Engineer: The target is a GyrI-like small molecule binding domain-containing protein from Treponema.

Target sequence: MAGYDCTDKQKAETFGLSVMHIPEAEYAVVQLKGPVPDCIHQGWKYVMDTFFPEQGYRHAGTPDFEVYKEGDMYDKNYNMELWVPIIKE

Starting antibody Fv, with each chain numbered sequentially: VH: QVQLQESGAELMKPGASVKLSCKTSGYTSTSTFIEWLKQRPGHGLEWVGEIPIINGQSKYNEKFKGRATFTADTSSNMAYMQLSSLTTEDSAIYYCARLDYRLDFGLPYWGQGTSVTVSS VL: DIVMTQSPSSLSVSAGEKVTLSCKSSQSLLYSFDNTYLLAWYQQKPGQAPKLLIYGASTRYSGVPDRFTGSGSGTDFTLTISSVQAEDLAVYYCQNTDTTSPTFGAGTKLELK

Structure prediction before any mutation:
């Protein structure tokens, strides 16, 4: 996973240090392929319409994440991940 | 709750450049996409382009390419649009809005608009 | 670019009447991934930013009253207001929400008689 985490660095330099506490959660990690934002939209449709009903999960209500990889995010072959916090129904 | 606050009205001369700002507030995900739109009286709404805050890989309407430039400052939650080589046809209200891919790419959140007037 | 054509350009109605606003696209708005249509409707009152009413051609945005109904497919879409109220007086815009080149109609102005 290659990425640039500019939010931590910029916040520390500009407005003082901020702390965000991410609750511990079990995550479904969805592999996405295709241009942004279409691939993210399609990933959420899969999660909501297929994965959750078929596997008996729901969104846990804690933060979800989009994990961007290097490259042109508008490329038809762009790859990234969607991390959805899950809880068993 | 997401809120977008835009900069104040601008009076400009032809040929000048203007820089508009859009401040976001409230909790947002890392994939915030800020859309810029132009509205002239009688011409409806026109998409200028978008900037994703996380990496700045902006996308422009071809009609504005080369004249519009988007930047973002994540540390201050600011997005900017600079429009150069202004003409009277650039006189309009300019909106920033947030795209929501869960709403089939609709625009649920809008700034209040910035009026730009270009007159000789 | 996909051209969005709205009709009529303006409409005068009495409170309580049913109105239907038309929006036509120059190309199909079908999103082949899930067979939905990338079409949104917005309401704009004087001096205000547009407000999202409908997305995906037929889904009401949160908080939008039931009297607003979006429908249509392919290139032909409608917004229906089943019983117009005074607060519904606005300009209504449709939008092709395609991520490559989103486009808006010229709007329909709704006025109270």
């Amino acid at each position: 996973m290659a990425g640039y985490d500019c939010t931590d660095k910029q916040k520390a330099e500009t407005f003082g240090l901020s702390v965000m506490h991410i609750p511990e959660a079990e995550y479904a990690v969805v592999q996405l392929k295709g241009p942004v934002p279409d691939c993210i939209h399609q990933g959420w449709k899969y999660v909501m319409d297929t994965f959750f009903p078929e596997q008996g999960y729901r969104h846990a209500g804690t933060p979800d994440f989009e994990v961007y990889k290097e490259g042109d995010m508008y490329d038809k072959n762009y790859n990234m991940e969607l991390w959805v916090p899950i809880i068993k129904e | 709750q997401v809120q977008l606050q835009e900069s104040g009205a601008e009076l400009m001369k032809p040929g000048a450049s203007v820089k508009l700002s859009c401040k976001t507030s409230g909790y947002t995900s890392t994939s915030t996409f800020i859309e810029w739109l132009k509205q002239r009286p009688g011409h409806g709404l026109e998409w200028v382009g978008e900037i994703p805050i996380i990496n700045g890989q902006s996308k422009y309407n071809e009609k504005f390419k080369g004249r519009a430039t988007f930047t973002a400052d994540t540390s201050s939650n600011m997005a900017y649009m600079q429009l150069s080589s202004l003409t009277t046809e650039d006189s309009a209200i300019y909106y920033c809005a947030r795209l929501d891919y869960r709403l089939d790419f609709g625009l649920p959140y809008w700034g209040q608009g910035t009026s730009v007037t270009v007159s000789s | 670019d996909i051209v969005m054509t709205q009709s009529p350009s303006s409409l005068s109605v009495s409170a309580g009447e049913k109105v239907t606003l038309s929006c036509k696209s120059s190309q199909s708005l079908l999103y082949s991934f899930d067979n939905t249509y990338l079409l949104a409707w917005y309401q704009q009152k004087p001096g205000q930013a547009p407000k999202l009413l409908i997305y995906g051609a037929s889904t009401r945005y949160s908080g939008v009253p039931d009297r607003f109904t979006g429908s249509g497919s392919g290139t032909d879409f409608t917004l229906t207001i089943s019983s117009v109220q005074a607060e519904d007086l606005a300009v209504y815009y449709c939008q092709n929400t395609d991520t490559t080149s989103p486009t808006f109609g010229a709007g329909t102005k709704l006025e109270l008689k």

Analyst: Every structure and binding outcome here is a computed prediction, not a measurement.

Engineer: The first candidate changes heavy tyrosine 101 to tryptophan, in CDR-H3. What happens?

Analyst: Predicted affinity is about the same. Both rings lie against target Pro37, Ile40 and Trp44. Tryptophan gives up hydrogen bonds to target His41 and Glu66, and heavy Glu50 loses one to target Tyr74, but heavy Asp104 gains one to His41. The trade seems even, and the starting design remains the current lead.

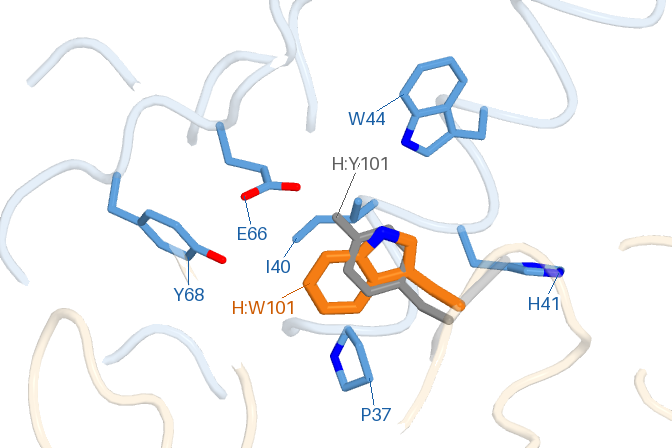
Heavy tyrosine 101 to tryptophan near target Pro37, Ile40, His41, Trp44 and Glu66, with the old side chain gray, the new one orange and target residues blue. Throughout, dashed lines are the polar contacts of just the one model drawn; only those that persist from model to model count as bonds in the text.

Engineer: What about heavy tyrosine 27 to asparagine with light aspartate 34 to tryptophan?

Analyst: That is expected to be a much weaker binder, and it is dropped. Heavy Tyr27 only grazes target Met20 and Pro63, whereas light Asp34, in CDR-L1, forms a salt bridge with target Lys45. Replacing that charge with a bulky ring is a plausible cause, but the variant cannot be placed reliably, and neither change is tested alone.

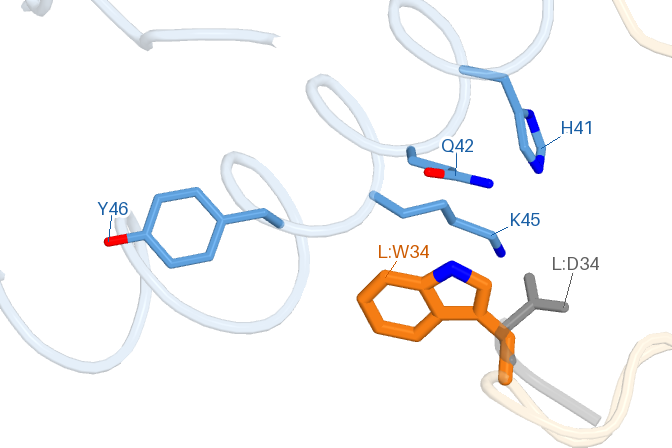
Light aspartate 34 to tryptophan, laid onto the earlier design's pose, near target His41, Gln42, Lys45 and Tyr46.

Engineer: And heavy tyrosine 27 to leucine with heavy proline 52 to asparagine?

Analyst: Predicted affinity increases, making this the current lead. Leu27 has no lasting contact with the target. In CDR-H2, Asn52 keeps proline's contact with target Met73 and adds a hydrogen bond to target Tyr68, as does heavy Thr32. Heavy Ser31, Ile54 and Gln57 lose contacts with target Glu66, Tyr68 and Tyr74 respectively. Polar partners may suit Tyr68's hydroxyl, though the two changes share the credit.

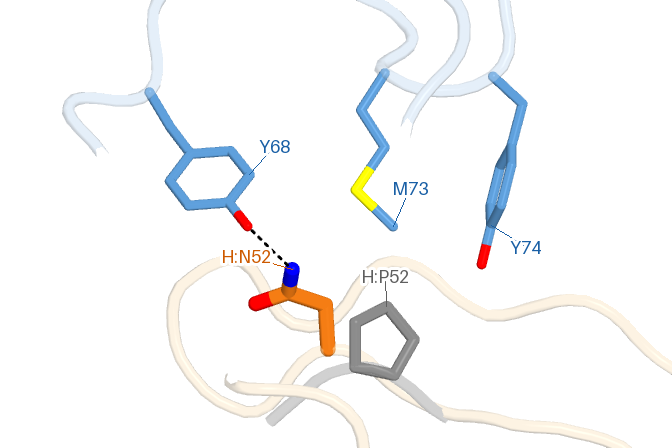
Heavy proline 52 to asparagine near target Tyr68, Met73 and Tyr74.

Engineer: How does heavy aspartate 104 to proline fare?

Analyst: It is expected to be a stronger binder and becomes the current lead. Aspartate only brushes target His41, while proline rests against it. Elsewhere in CDR-H3, Leu99 reaches target Pro37, Leu103's backbone hydrogen-bonds to His41, and Tyr101 moves its hydrogen bond from target Glu66 to Tyr68. Some packing against target His41 and Lys45 is lost. Proline restricts the backbone, so it may hold this loop in a shape that fits.

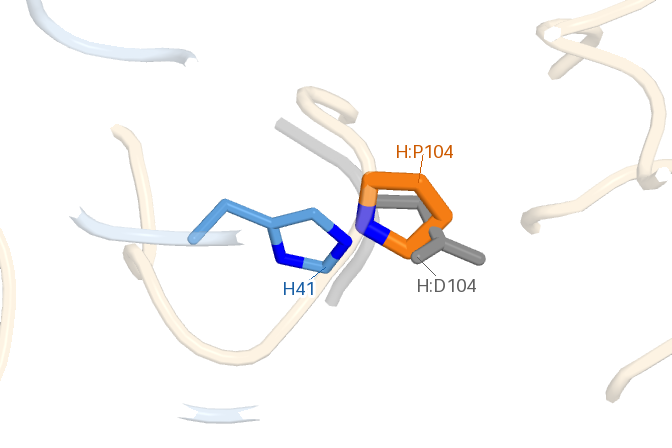
Heavy aspartate 104 to proline beside target His41.

Engineer: What comes of heavy tyrosine 101 to arginine with heavy leucine 103 to isoleucine?

Analyst: Predicted affinity decreases sharply, so the current lead stays. Arg101 forms salt bridges with target Asp64 and Glu66 but abandons Pro37 and Ile40. Both changed positions lose their backbone hydrogen bonds to target His41, and heavy Leu99 and Phe105 lose Pro37. New charge pairs apparently cannot make up for this much lost fit, whichever change is responsible.

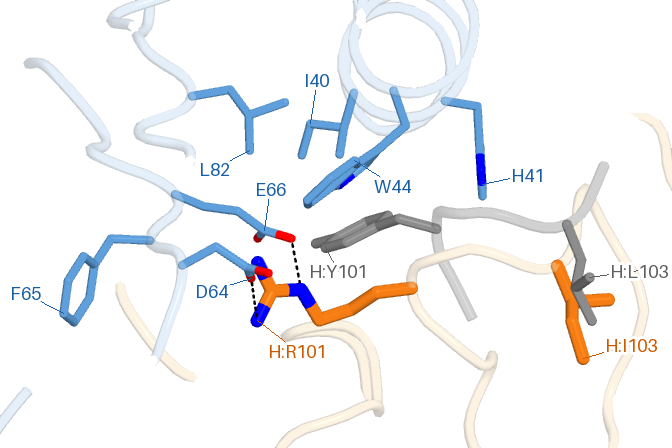
Heavy tyrosine 101 to arginine and leucine 103 to isoleucine near target Ile40, His41, Trp44, Asp64 and Glu66.

Engineer: Does heavy isoleucine 54 to tyrosine make a difference?

Analyst: Predicted affinity is essentially unchanged, and the change is not kept. Isoleucine skims target Tyr68 from CDR-H2, and tyrosine makes fuller contact with it. That extra contact evidently adds little.

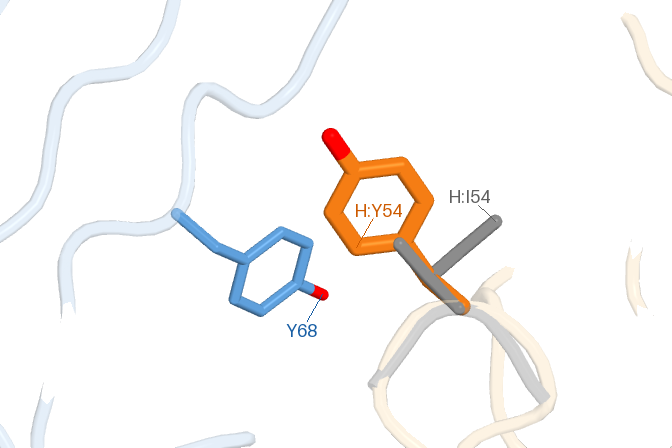
Heavy isoleucine 54 to tyrosine beside target Tyr68.

Engineer: Next is heavy lysine 59 to histidine with heavy arginine 102 to serine.

Analyst: This is expected to be a weaker binder, so both are discarded. His59 lies against target Tyr74 just as lysine does. Arg102, however, spans target Trp44 and forms a salt bridge with Asp64, while the short serine merely grazes His41. Heavy Tyr101 also loses its bond to target Tyr68, and light Thr99 its packing against Asp38. Removing arginine's reach and charge is the likelier cause.

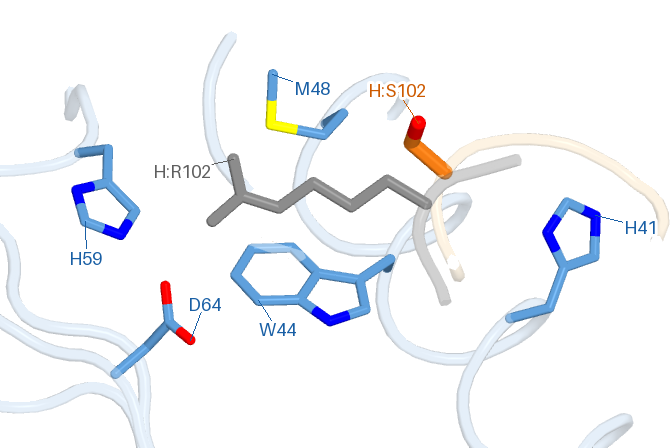
Heavy arginine 102 to serine near target His41, Trp44, Met48 and Asp64.

Engineer: What does heavy proline 104 to phenylalanine do?

Analyst: Predicted affinity decreases, and proline stays. Phenylalanine still meets target His41, but the contacts that arrived with proline vanish: heavy Leu99 with target Pro37, heavy Leu103 with His41, and heavy Tyr101 with Tyr68. Tyr101 returns to target Glu66. This reversal suggests that proline contributes through loop shape, which a larger hydrophobic ring does not reproduce.

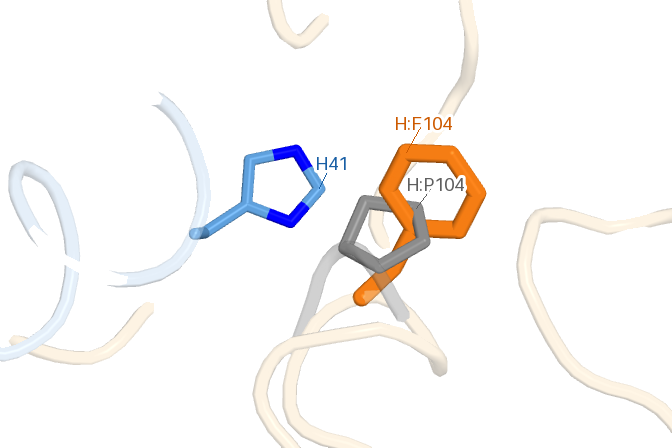
Heavy proline 104 to phenylalanine beside target His41.

Engineer: And heavy threonine 30 to isoleucine?

Analyst: It is expected to bind about as well as the current lead, which stays. Neither side chain at this CDR-H1 position holds a contact with the target, so the added hydrophobic surface appears to have no partner.

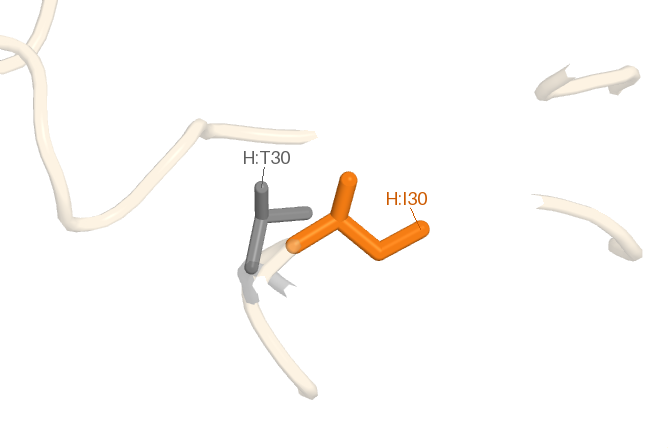
Heavy threonine 30 to isoleucine, with no target residue close enough to be drawn.

Engineer: How about heavy serine 58 to arginine?

Analyst: Predicted affinity holds level, and serine is retained. Both residues only brush target Tyr74 from CDR-H2, and the longer, charged side chain finds no new partner.

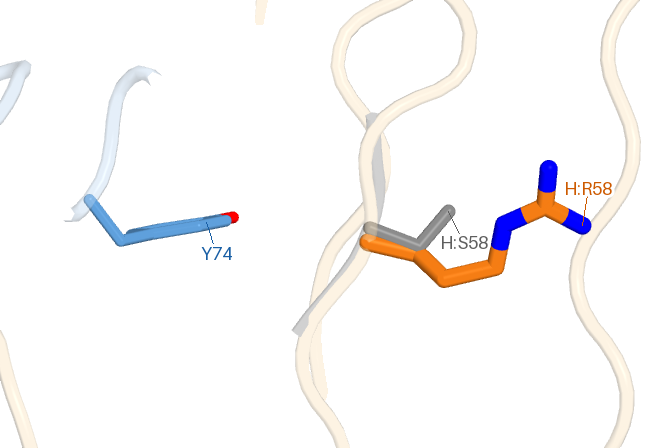
Heavy serine 58 to arginine near target Tyr74.

Engineer: What happens with heavy phenylalanine 105 to tryptophan?

Analyst: That is expected to be a weaker binder and is set aside. Either ring covers target Pro37, Asp38 and His41. With tryptophan, though, heavy Leu103 loses its backbone bond to His41 and light Thr99 its packing against Asp38, although light Asp34 gains contact with target Lys45. The larger ring may crowd its neighbours.

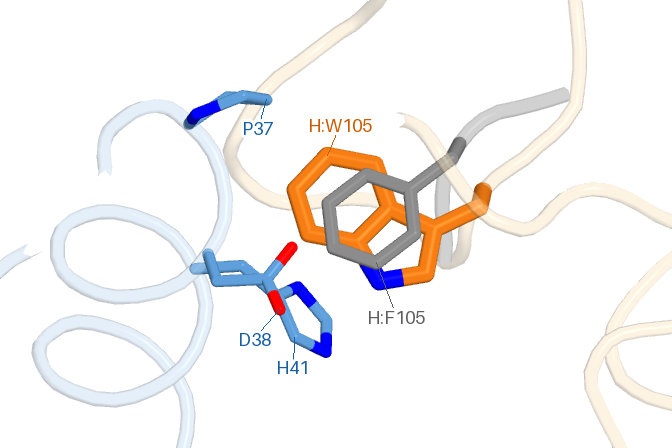
Heavy phenylalanine 105 to tryptophan near target Pro37, Asp38 and His41.

Engineer: Now take heavy serine 29 to phenylalanine with heavy leucine 99 to glutamate.

Analyst: There is a large decrease in predicted affinity, and neither is kept. Ser29 only skims target Asp64, whereas Phe29 bonds to it through the backbone and reaches Trp44, Met48 and His59. Glu99 trades leucine's contact with target Pro37 for a hydrogen bond to His41. Meanwhile heavy Arg102 loses Trp44, and heavy Tyr101 loses Pro37 and Tyr68. Phenylalanine may displace the arginine, or glutamate may be costly beside a nonpolar patch. The pair cannot separate these explanations.

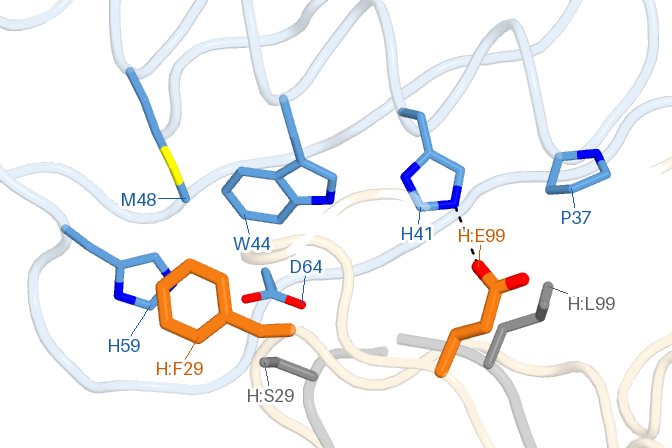
Heavy serine 29 to phenylalanine and leucine 99 to glutamate near target Pro37, His41, Trp44, Met48, His59 and Asp64.

Engineer: What about heavy phenylalanine 33 to leucine with heavy tyrosine 101 to leucine?

Analyst: This is expected to be a stronger binder, and it becomes the current lead. Leu33, in CDR-H1, keeps target Val36 and Pro37 but lets go of Met73 and Tyr74. Leu101 keeps target Pro37, Ile40 and the backbone bond to His41, giving up Glu66 and Tyr68. Those losses do not explain the gain. Two leucines might fit this nonpolar patch more comfortably than two rings, but neither can be credited alone.

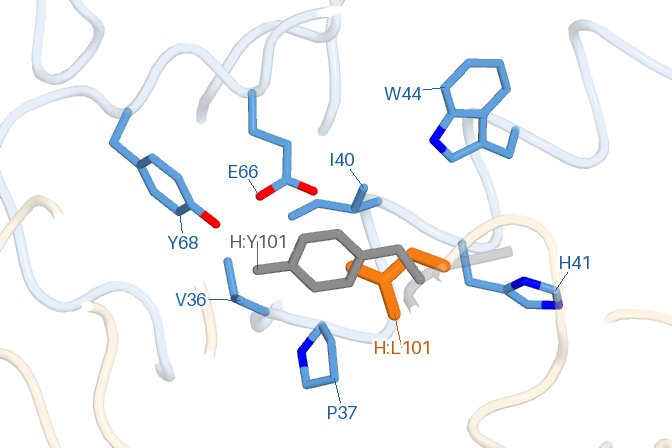
Heavy tyrosine 101 to leucine near target Val36, Pro37, Ile40, His41, Glu66 and Tyr68.

Engineer: And heavy serine 31 to threonine with heavy phenylalanine 105 to tryptophan?

Analyst: Predicted affinity decreases, leaving the current lead in place. Thr31 turns a faint contact with target Glu66 into a backbone hydrogen bond. Trp105 meets the same residues as phenylalanine, but heavy Leu99 loses target Pro37 and light Thr99 again loses packing against Asp38. Given its earlier result alone, tryptophan is the likelier cause.

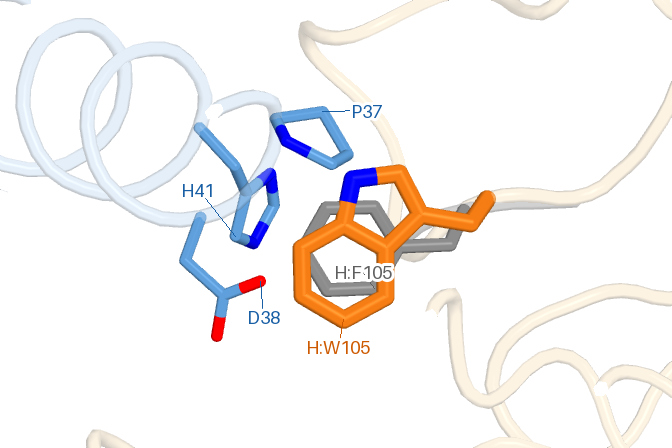
Heavy phenylalanine 105 to tryptophan beside target Pro37, Asp38 and His41.

Engineer: What does heavy serine 58 to leucine give?

Analyst: Predicted affinity stays much the same, so serine remains. Leucine, like serine and arginine, only grazes target Tyr74. This position seems indifferent to all three chemistries.

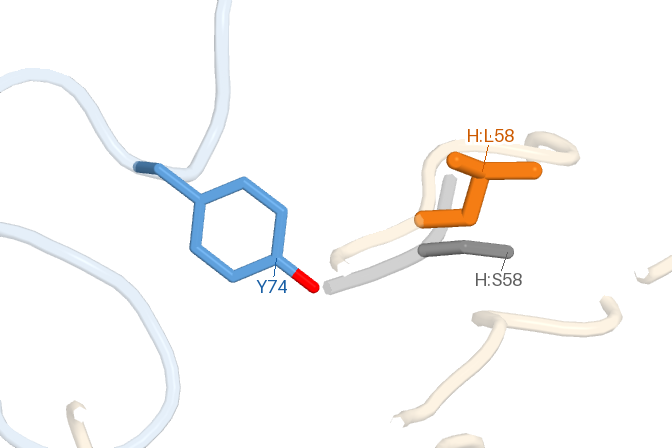
Heavy serine 58 to leucine near target Tyr74.

Engineer: How does heavy leucine 33 to valine with light threonine 99 to isoleucine turn out?

Analyst: It is expected to be a weaker binder and is not adopted. The shorter Val33 loses target Pro37 and only brushes Val36 and Met73. In CDR-L3, Ile99 still lies against target Pro37 and Asp38, but it lacks the hydroxyl with which threonine hydrogen-bonds to Asp38. Either loss could contribute.

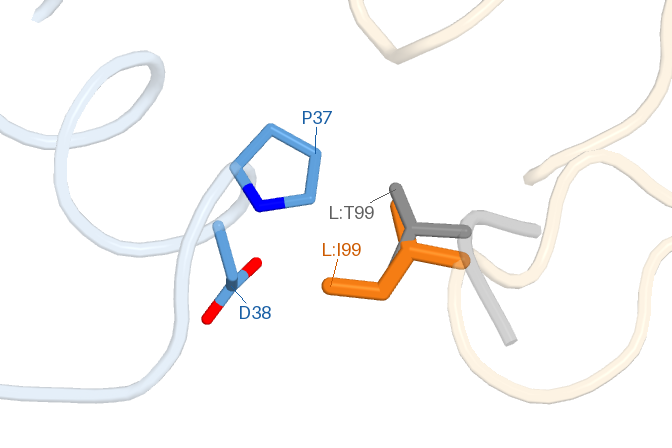
Light threonine 99 to isoleucine near target Pro37 and Asp38.

Engineer: Which design is best overall?

Analyst: The one carrying five heavy changes: tyrosine 27 to leucine, phenylalanine 33 to leucine, proline 52 to asparagine, tyrosine 101 to leucine and aspartate 104 to proline. It is expected to be a much stronger binder than the start, and its interface is modelled with confidence.

Final sequence: VH: QVQLQESGAELMKPGASVKLSCKTSGLTSTSTLIEWLKQRPGHGLEWVGEINIINGQSKYNEKFKGRATFTADTSSNMAYMQLSSLTTEDSAIYYCARLDLRLPFGLPYWGQGTSVTVSS VL: DIVMTQSPSSLSVSAGEKVTLSCKSSQSLLYSFDNTYLLAWYQQKPGQAPKLLIYGASTRYSGVPDRFTGSGSGTDFTLTISSVQAEDLAVYYCQNTDTTSPTFGAGTKLELK

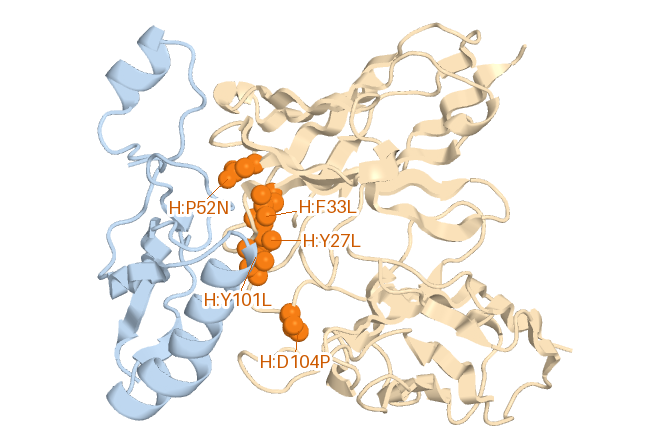
The whole final complex, with the target pale blue, the binder pale orange and side chains that differ from the start as orange spheres.

Engineer: So what does this target want from a binder?

Analyst: The predictions favor moderately sized hydrophobic side chains around target Val36, Pro37 and Ile40, supplied by heavy Leu33, Leu99, Leu101 and Phe105. At target His41, they favor heavy Pro104, with backbone hydrogen bonds from heavy 101 and 103.

Around that core, the favored design matches polar groups. Heavy Arg102 covers target Trp44 and pairs with Asp64, and light Asp34 pairs with target Lys45. Light Tyr31 and Thr99 offer hydroxyls to target Asp38. Heavy Thr32, Glu50, Asn52 and Gln57 bring polar side chains to the stretch from target Tyr68 to Tyr74.

The predictions disfavor phenylalanine at heavy 104 and tryptophan at heavy 105. With less certainty, since these changes come in pairs, they argue against charge at heavy 99 or 101, shortening heavy 33 to valine, and removing the polar groups of heavy Arg102, light Asp34 or light Thr99. The changes tried at heavy 30, 54 and 58 offer little. Added contacts are best judged by whether the core keeps its fit.